# Designing a minibinder for ribosomal protein L29

The target was 50S ribosomal protein L29 from Chloroflexota.

Target sequence: MVSIELNEEECMTLKYLLENCLADLRMEIIQTDSIDYKTMLKKRKAVLLKLQKSIMTTGEQTERIIE

Starting binder: DKEKTFTLTIDLDAGEGDAEEFLEALEEMVEAGLRGLKKIAREIDEIEEEEEDEDSEELKRLLEILKAKIERAFRIIKRVFKKIVKALEKAAAQ

Backbone model:
């Protein structure tokens, strides 16, 4: 088990990257004809979903920044 | 209270294959994010060229703010990636 400290910007950025990456993976899995490549993509998706769950359960608070 | 921190816990299952798959997945995610930021920066440059034909000080200022935010996002993505890789290397050393 590995623990990392992220500030608010880093946490929000990681969440955004995960959401975008997972959406792209979902489309790529559907469109890919190669069984080996699709299997690799599904494993990658599972790994990133696990990471997303970790960041969601770690808790987060987005403070509004004065603009 | 300038810096709040969030602790991200990554559960790596047994086997070096799981850690390697995680690192590869992370690397691809980071690369895609950086490509996306570069694309947005190019689009902003194109808008700035179009703005030169129309004198708008307010729009030019907004575009500069957006470019600065893009550059900051670049730095943040690289920093997050480096933190995760470093933590993985520390865990592997044990």
């Amino acid at each position: 088990m590995v623990s990392i400290e992220l500030n608010e910007e880093e946490c929000m950025t990681l969440k955004y990257l995960l959401e975008n990456c997972l959406a792209d993976l979902r489309m790529e899995i559907i469109q890919t004809d190669s069984i080996d490549y699709k299997t690799m993509l599904k494993k990658r998706k599972a790994v990133l979903l696990k990471l997303q769950k970790s960041i969601m359960t770690t808790g987060e608070q987005t403070e509004r920044i004065i603009e | 209270d300038k810096e709040k921190t969030f602790t991200l816990t990554i559960d790596l299952d047994a086997g070096e294959g799981d850690a390697e798959e995680f690192l590869e997945a992370l690397e691809e995610m980071v690369e895609a994010g950086l490509r996306g930021l570069k694309k947005i920066a190019r689009e902003i440059d194109e808008i700035e060229e179009e703005e030169e034909d129309e004198d708008s000080e307010e729009l030019k200022r907004l575009l500069e703010i957006l470019k600065a935010k893009i550059e900051r996002a670049f730095r943040i993505i690289k920093r997050v990636f480096k933190k995760i890789v470093k933590a993985l290397e520390k865990a592997a050393a044990q």

All structures and outcomes here were computed, and none was measured in an experiment.

## The target's helical face and N-terminal strand

Variant 1 combined F22Y, M29V and K83H. In the binder's first helix, Phe22 lay against target Val47 and Leu51, and Met29 against Leu17, Leu18 and Cys21. In its second, Lys83 formed a salt bridge with target Glu10 and a hydrogen bond to the Glu5 backbone. The modelled interaction got weaker. Tyr22 kept its partners, Val29 traded target Leu18 for Leu48, and His83 made no lasting contact, probably being too short and too weakly charged.

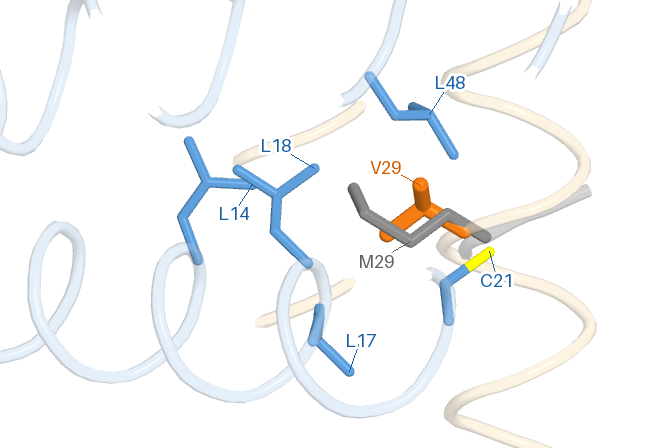
M29V near target Leu17, Leu18, Cys21 and Leu48, with the old side chain gray, the new one orange and target residues blue. In every panel, a dashed line is a polar contact in that particular model; some don't hold up in repeat predictions, and the text doesn't count them.

Variant 2 made K4E, F6T and I76V. Binder Lys4 paired with target Glu63, the strand residue Phe6 covered Asn7, Glu8 and Cys11, and Ile76 in the second helix met Glu9, Glu10 and Thr13. The edits were predicted to be neutral and were not kept. The salt bridge and ring contacts vanished, suggesting they were dispensable, while Thr6 retained a backbone hydrogen bond to target Leu6 and Val76 kept isoleucine's partners.

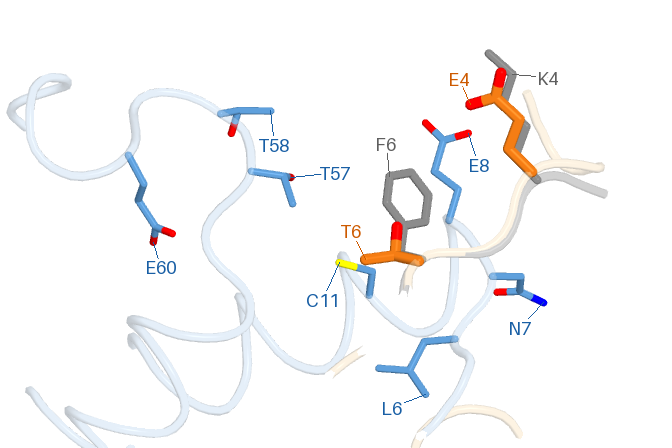
F6T and K4E near target Leu6, Asn7, Glu8 and Cys11.

Variant 3 tried F6W and F22S at the two aromatic sites, with R79E at a second-helix arginine that paired with target Glu10. Together they were predicted to diminish binding. Trp6 gained a hydrogen bond to the target's Gly59 backbone, but Ser22 no longer reached Leu51, and Glu79 sat near Glu10. Lost packing and charge repulsion were both plausible causes.

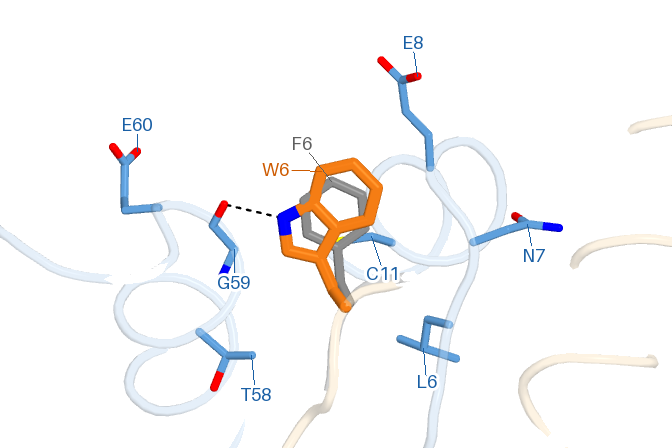
F6W near target Asn7, Glu8, Thr58 and Gly59.

Variant 4 brought T9N, G36R and I76V. The binder's strand residue Thr9 touched target Met1 and hydrogen-bonded through its backbone to Ser54, Gly36 in the first helix had no steady partner, and Ile76 lay over Glu9, Glu10 and Thr13. The modelled interaction got stronger, making this the best design so far. Asn9 added a hydrogen bond to target Ser3, Arg36 grazed Asn20, and Val76 kept the same neighbours. As I76V had also appeared in a neutral variant, the new polar contacts seemed the likelier explanation.

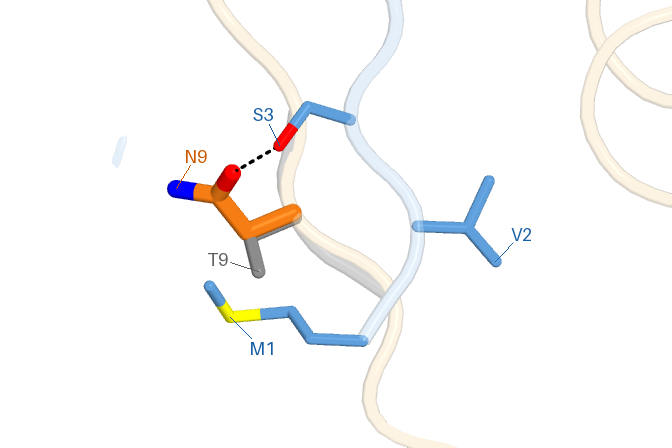
T9N near target Met1, Val2 and Ser3.

Variant 5 added K2N near the binder's N-terminus and L66R and A73V in its second helix. None of the old residues had a steady target contact. The set was predicted to be beneficial and was carried forward. Val73 only brushed target Thr13 and the other two stayed free, so the contacts did not explain the gain.

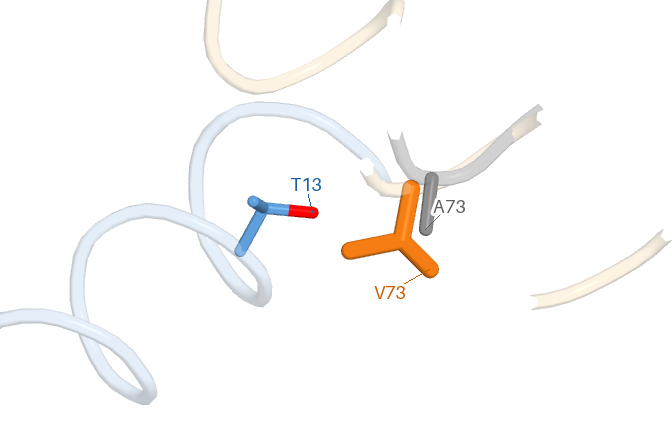
A73V near target Thr13.

Variant 6 introduced L8I, D11P and I40L. The binder's strand residue Leu8 rested on target Leu6, Leu51, Ser54 and Ile55. Asp11 in the following loop skimmed Met1 and Lys50, and Ile40 in the first helix had no partner. These edits were predicted to boost binding, and all were kept. Ile8 met target Leu6, Ile55 and Thr58, Pro11 settled on Lys50 and Leu51, and Leu40 grazed Tyr16 and Ile66. Binder Ile10 and Leu12 now packed against target Val2. A β-branched residue suits a strand and proline stiffens a loop, which may have steadied this edge.

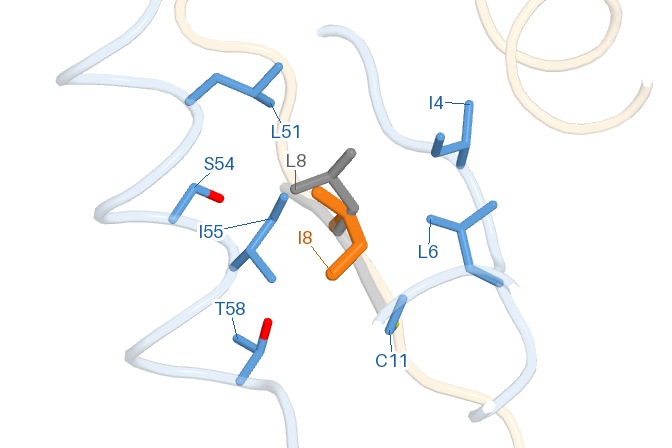
L8I among target Leu6, Leu51, Ile55 and Thr58.

## The binder's helices and the target's two ends

Variant 7 made L37F, R79Y and A87S. Binder Leu37 lightly touched target Tyr16 and Ile66, Arg79 paired with Glu10, and Ala87 skimmed Val2 to Ile4. By the model, it was much less likely to bind than the best design so far. Phe37 stayed marginal, Ser87 met target Val2, and Tyr79 lay on Glu10 without a salt bridge. Binder Arg66 and Val73 also lost links they had acquired to Glu67 and Ile65 in the target's C-terminal tail, so the damage may have spread beyond the edited sites.

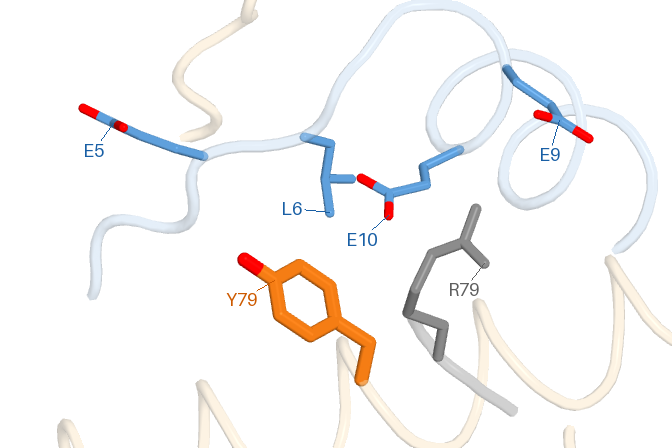
R79Y near target Glu9 and Glu10.

Variant 8 combined K4E and T5I, at binder loop residues that only grazed the target around Leu6 and Asn7, with I77S, at a second-helix residue resting on Thr13 and Leu17. Predicted binding was essentially unchanged, and the edits were dropped. Glu4 remained peripheral, Ile5 packed against target Glu5 and Asn7, and Ser77 drew back from its partners. Either small gains and losses cancelled or these contacts mattered little.

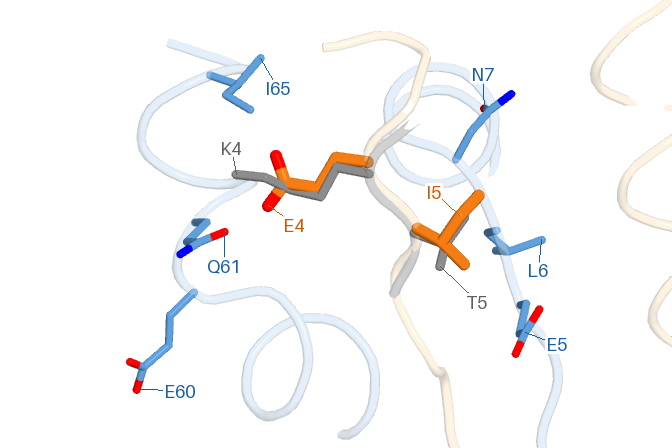
K4E and T5I near target Glu5, Leu6 and Asn7.

Variant 9 tried I10V, F22W and R36M. Binder Ile10 held target Val2 through both backbone and packing, Phe22 covered Val47 and Leu51, and Arg36 met Asn20. The modelled interaction got far weaker. Val10 kept only the backbone bond, Trp22 spread onto target Lys50, and Met36 added Tyr16. Binder Glu21 lost its salt bridge with target Lys43, perhaps because of the larger ring next door.

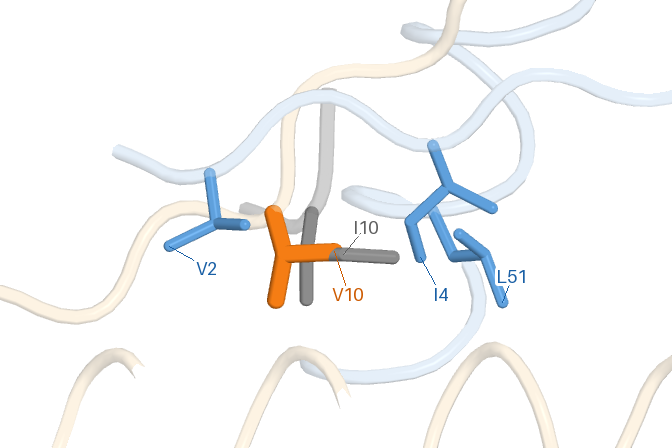
I10V near target Val2, Ile4 and Leu51.

Variant 10 made K4Q, A25Q and L88V. Binder Ala25 sat against target Arg44 and Leu48, while Lys4 and Leu88 barely reached the target's N-terminal stretch. The combination was predicted to be deleterious. Gln4 and Val88 stayed marginal, and Gln25 hydrogen-bonded to target Arg44 but exchanged Leu48 for Val47. A small side chain may fit better between these helices.

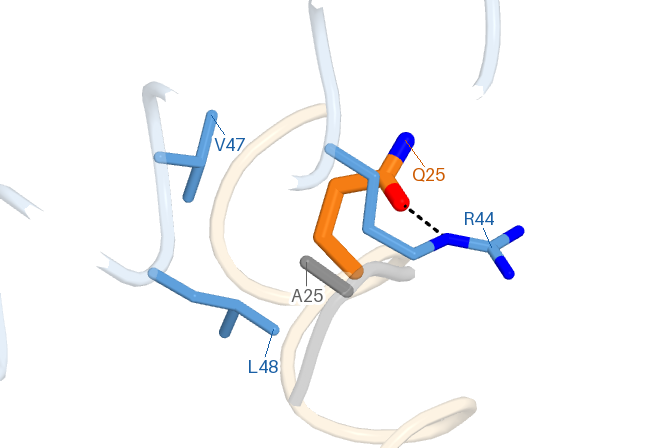
A25Q near target Arg44, Val47 and Leu48.

Variant 11 placed R66M, R79H and I84T along the second helix. Binder Arg66 hydrogen-bonded to the target's Glu67 backbone, Arg79 paired with Glu10, and Ile84 touched Ile4. Predicted binding fell sharply. Thr84 still met target Ile4, but His79 hardly reached Glu10, Met66 detached, and binder Val73 lost target Ile65 and Ile66. Methionine cannot donate arginine's side-chain hydrogen bond, which may have freed the tail.

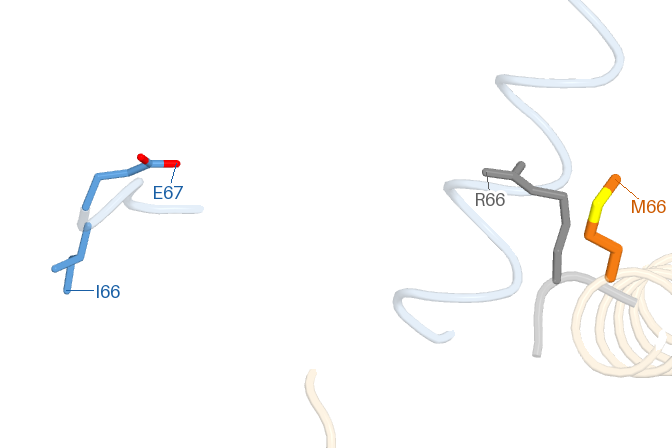
R66M near target Ile66 and Glu67.

Variant 12 combined F6V, F22M and K83A. Binder Phe6 covered target Asn7, Glu8, Cys11 and Thr58, Phe22 met Val47 and Leu51, and Lys83 held Glu5 and Glu10. The edits were predicted to be strongly deleterious. Val6 kept its backbone bond but packed only on target Gly59, Met22 retained both partners, and Ala83 touched nothing. As in variant 1, losing the lysine's polar links was a plausible cause, although position 22 changed both times too.

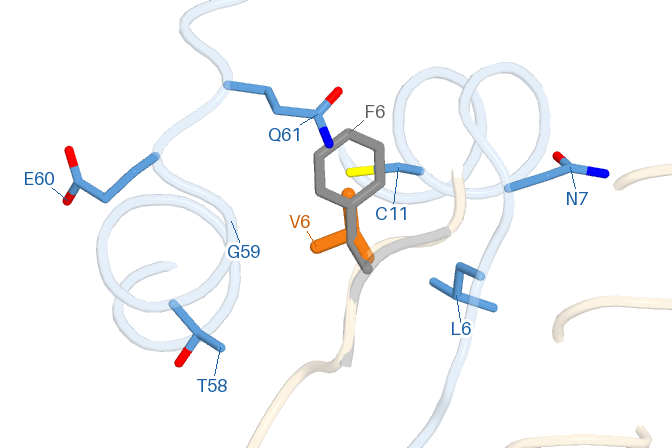
F6V near target Leu6, Cys11, Thr58 and Gly59.

Variant 13 made L40V, K69F and V76H. Binder Leu40 grazed target Tyr16 and Ile66, Lys69 lay along Ile65, and Val76 met Glu9, Glu10 and Thr13. This variant was far less likely to bind, by the model. His76 hydrogen-bonded to target Glu9 but left Glu10, and Val40 and Phe69 had no steady partners. Binder Arg66 also released target Glu67, again suggesting a looser tail.

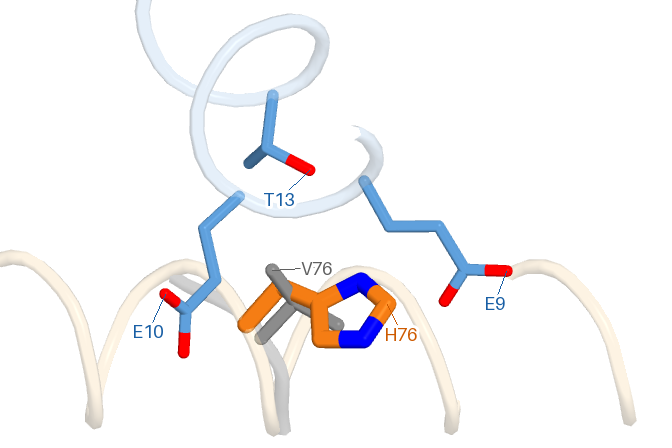
V76H near target Glu9, Glu10 and Thr13.

Variant 14 tried E24D, K69M and A91G. Binder Glu24 and Ala91 only brushed target Arg44 and Val2, respectively, and Lys69 rested on Ile65. The modelled interaction weakened greatly. Asp24 stayed marginal, Met69 and Gly91 lost contact, and binder Arg66 and Val73 let go of the target's tail. Lysine may help position that tail, though aspartate and glycine could also have destabilized the binder's helices.

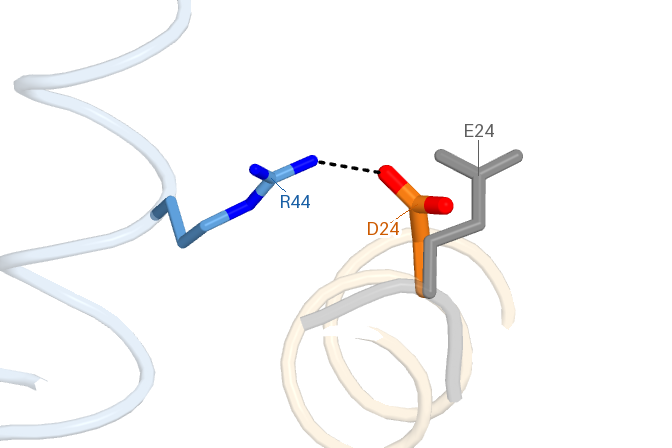
E24D near target Arg44.

## The binder's strand and the target's first helix

Variant 15 combined F6Q, I77S and R79T. Binder Phe6 lay by target Cys11 and Thr58, Ile77 on Thr13 and Leu17, and Arg79 paired with Glu10. The result was predicted to be neutral and was not adopted. Gln6 kept its backbone bond and added a hydrogen bond to the target's Ile55 backbone, while Ser77 and Thr79 made only glancing contacts. The Arg79 salt bridge thus seemed expendable here, perhaps because binder Lys83 still engaged target Glu10.

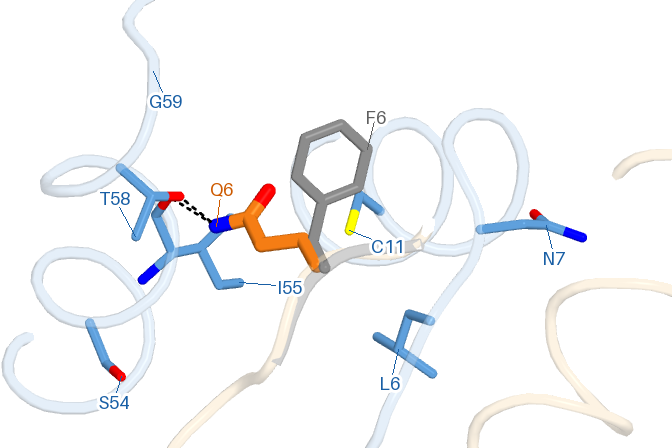
F6Q near target Leu6, Cys11, Ile55 and Thr58.

Variant 16 made R36L, I77Y and V80N. Binder Arg36 touched target Asn20, Ile77 met Thr13 and Leu17, and Val80 sat on Glu10 and Leu14. These edits were predicted to diminish binding severely. The binder shifted on the target: Leu36 touched only lightly, Tyr77 lost contact, and Asn80 moved to target Ile4. A bulky ring and a polar amide probably suited this largely nonpolar patch poorly.

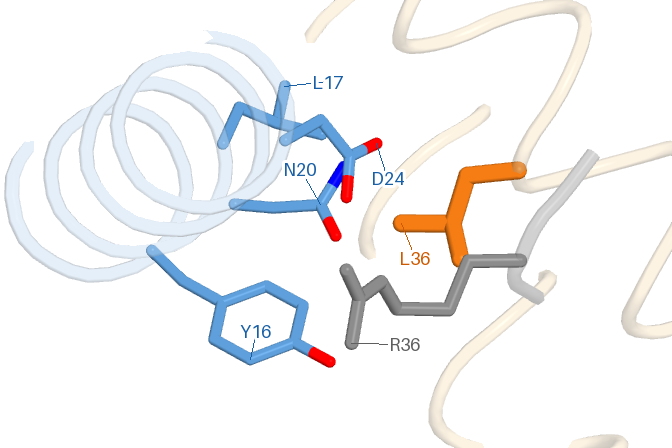
R36L near target Tyr16, Leu17 and Asn20.

Variant 17 brought F6I, E21K and E28Q. Binder Phe6 paired its backbone with target Leu6, Glu21 formed a salt bridge with Lys43, and Glu28 lay against Arg44. The modelled interaction got weaker. Gln28 kept its contact, but Ile6 lost the backbone bond while packing on target Leu6 and Ile55, and Lys21 faced Lys43 with a like charge. Either the frayed strand or the repulsion could have been responsible.

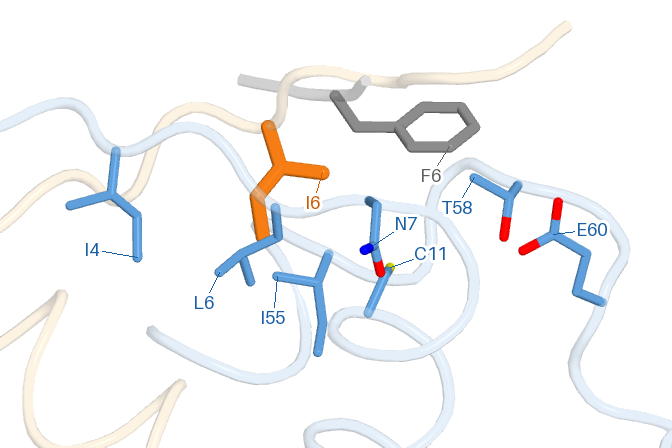
F6I near target Leu6, Cys11 and Ile55.

Variant 18 tried F6W, R66Y and I77W. Binder Phe6 covered target Asn7, Glu8, Cys11 and Thr58, Arg66 held Glu67, and Ile77 met Thr13 and Leu17. The set was predicted to be highly deleterious. Trp6 kept most of its partners and Trp77 added target Tyr16, but Tyr66 detached and binder Val73 lost the target's tail. The large rings may have disturbed the seating of the second helix.

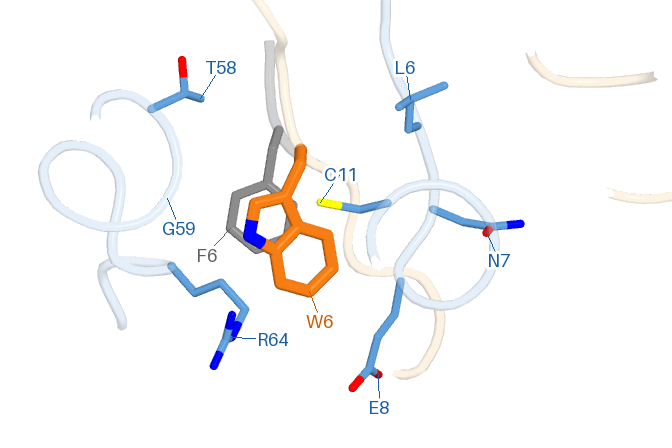
F6W near target Asn7, Glu8 and Cys11.

Variant 19 combined I8M, E24K and I77F. Binder Ile8 packed against target Leu6, Ile55 and Thr58, Glu24 skimmed Arg44, and Ile77 rested on Thr13 and Leu17. By the model, binding became much less likely. Met8 spread to target Ile4, Leu14 and Leu51, Lys24 lost contact, and Phe77 traded Thr13 for Leu14. Binder Ile10 lost its packing on target Val2, and Arg66 its bond to Glu67. The bulkier residues may have gained contacts at the cost of the overall fit.

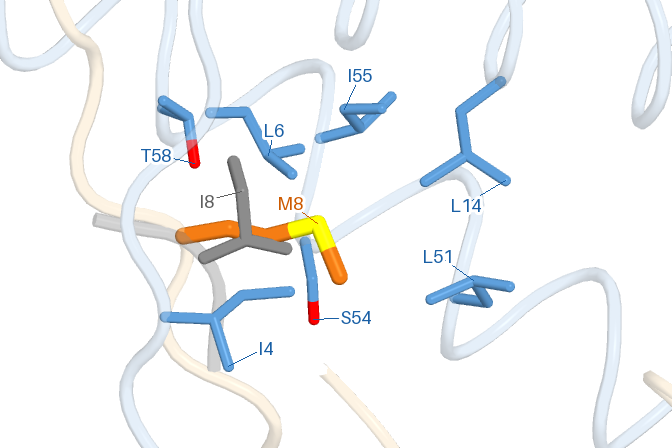
I8M among target Ile4, Leu6, Leu14, Leu51 and Ile55.

## The whole interface

The best design overall was variant 6, carrying K2N, L8I, T9N, D11P, G36R, I40L, L66R, A73V and I76V. It was predicted to bind far better than the starting binder, with a confidently modelled interface.

Final binder: DNEKTFTINIPLDAGEGDAEEFLEALEEMVEAGLRRLKKLAREIDEIEEEEEDEDSEELKRLLEIRKAKIERVFRVIKRVFKKIVKALEKAAAQ

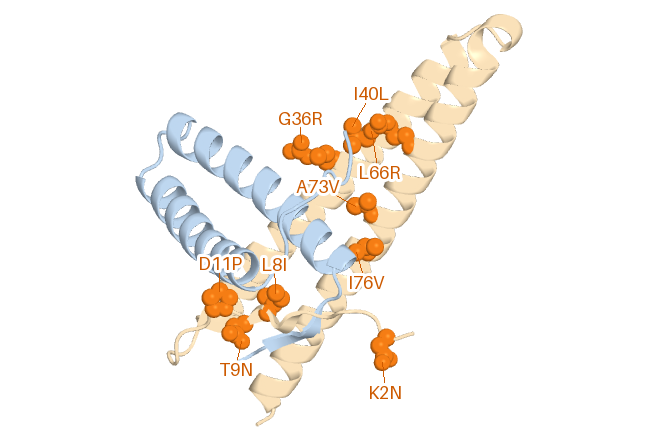
The final complex, with the target pale blue, the binder pale orange and side chains that differ from the start as orange spheres.

Because edits came in groups, the preferences at individual positions remain inferences. The predictions favored a binder strand pairing through residues 6, 8 and 10 with the backbone of target Leu6, Ile4 and Val2, with isoleucine at 8 and 10, asparagine at 9 and proline at 11. Position 6 tolerated threonine or glutamine, whereas variants with tryptophan, valine or isoleucine there fared worse.

On the helices, they favored nonpolar side chains of matching size: binder Phe22 on target Val47 and Leu51, Ala25 by Leu48, Met29 on Leu17 and Leu18, and valines at 76 and 80 against the target's first helix. Binder position 77 accepted isoleucine or serine, but every variant with an aromatic residue there fared far worse.

The favored charges were binder Glu21 opposite target Lys43 and Lys83 opposite Glu10, with Arg79 more replaceable. Binder Arg66, Lys69 and Val73 held the target's tail from Ile65 to Glu67. The predictions argued against losing that hold, placing like charges beside target Glu10 or Lys43, and enlarging side chains that already fit.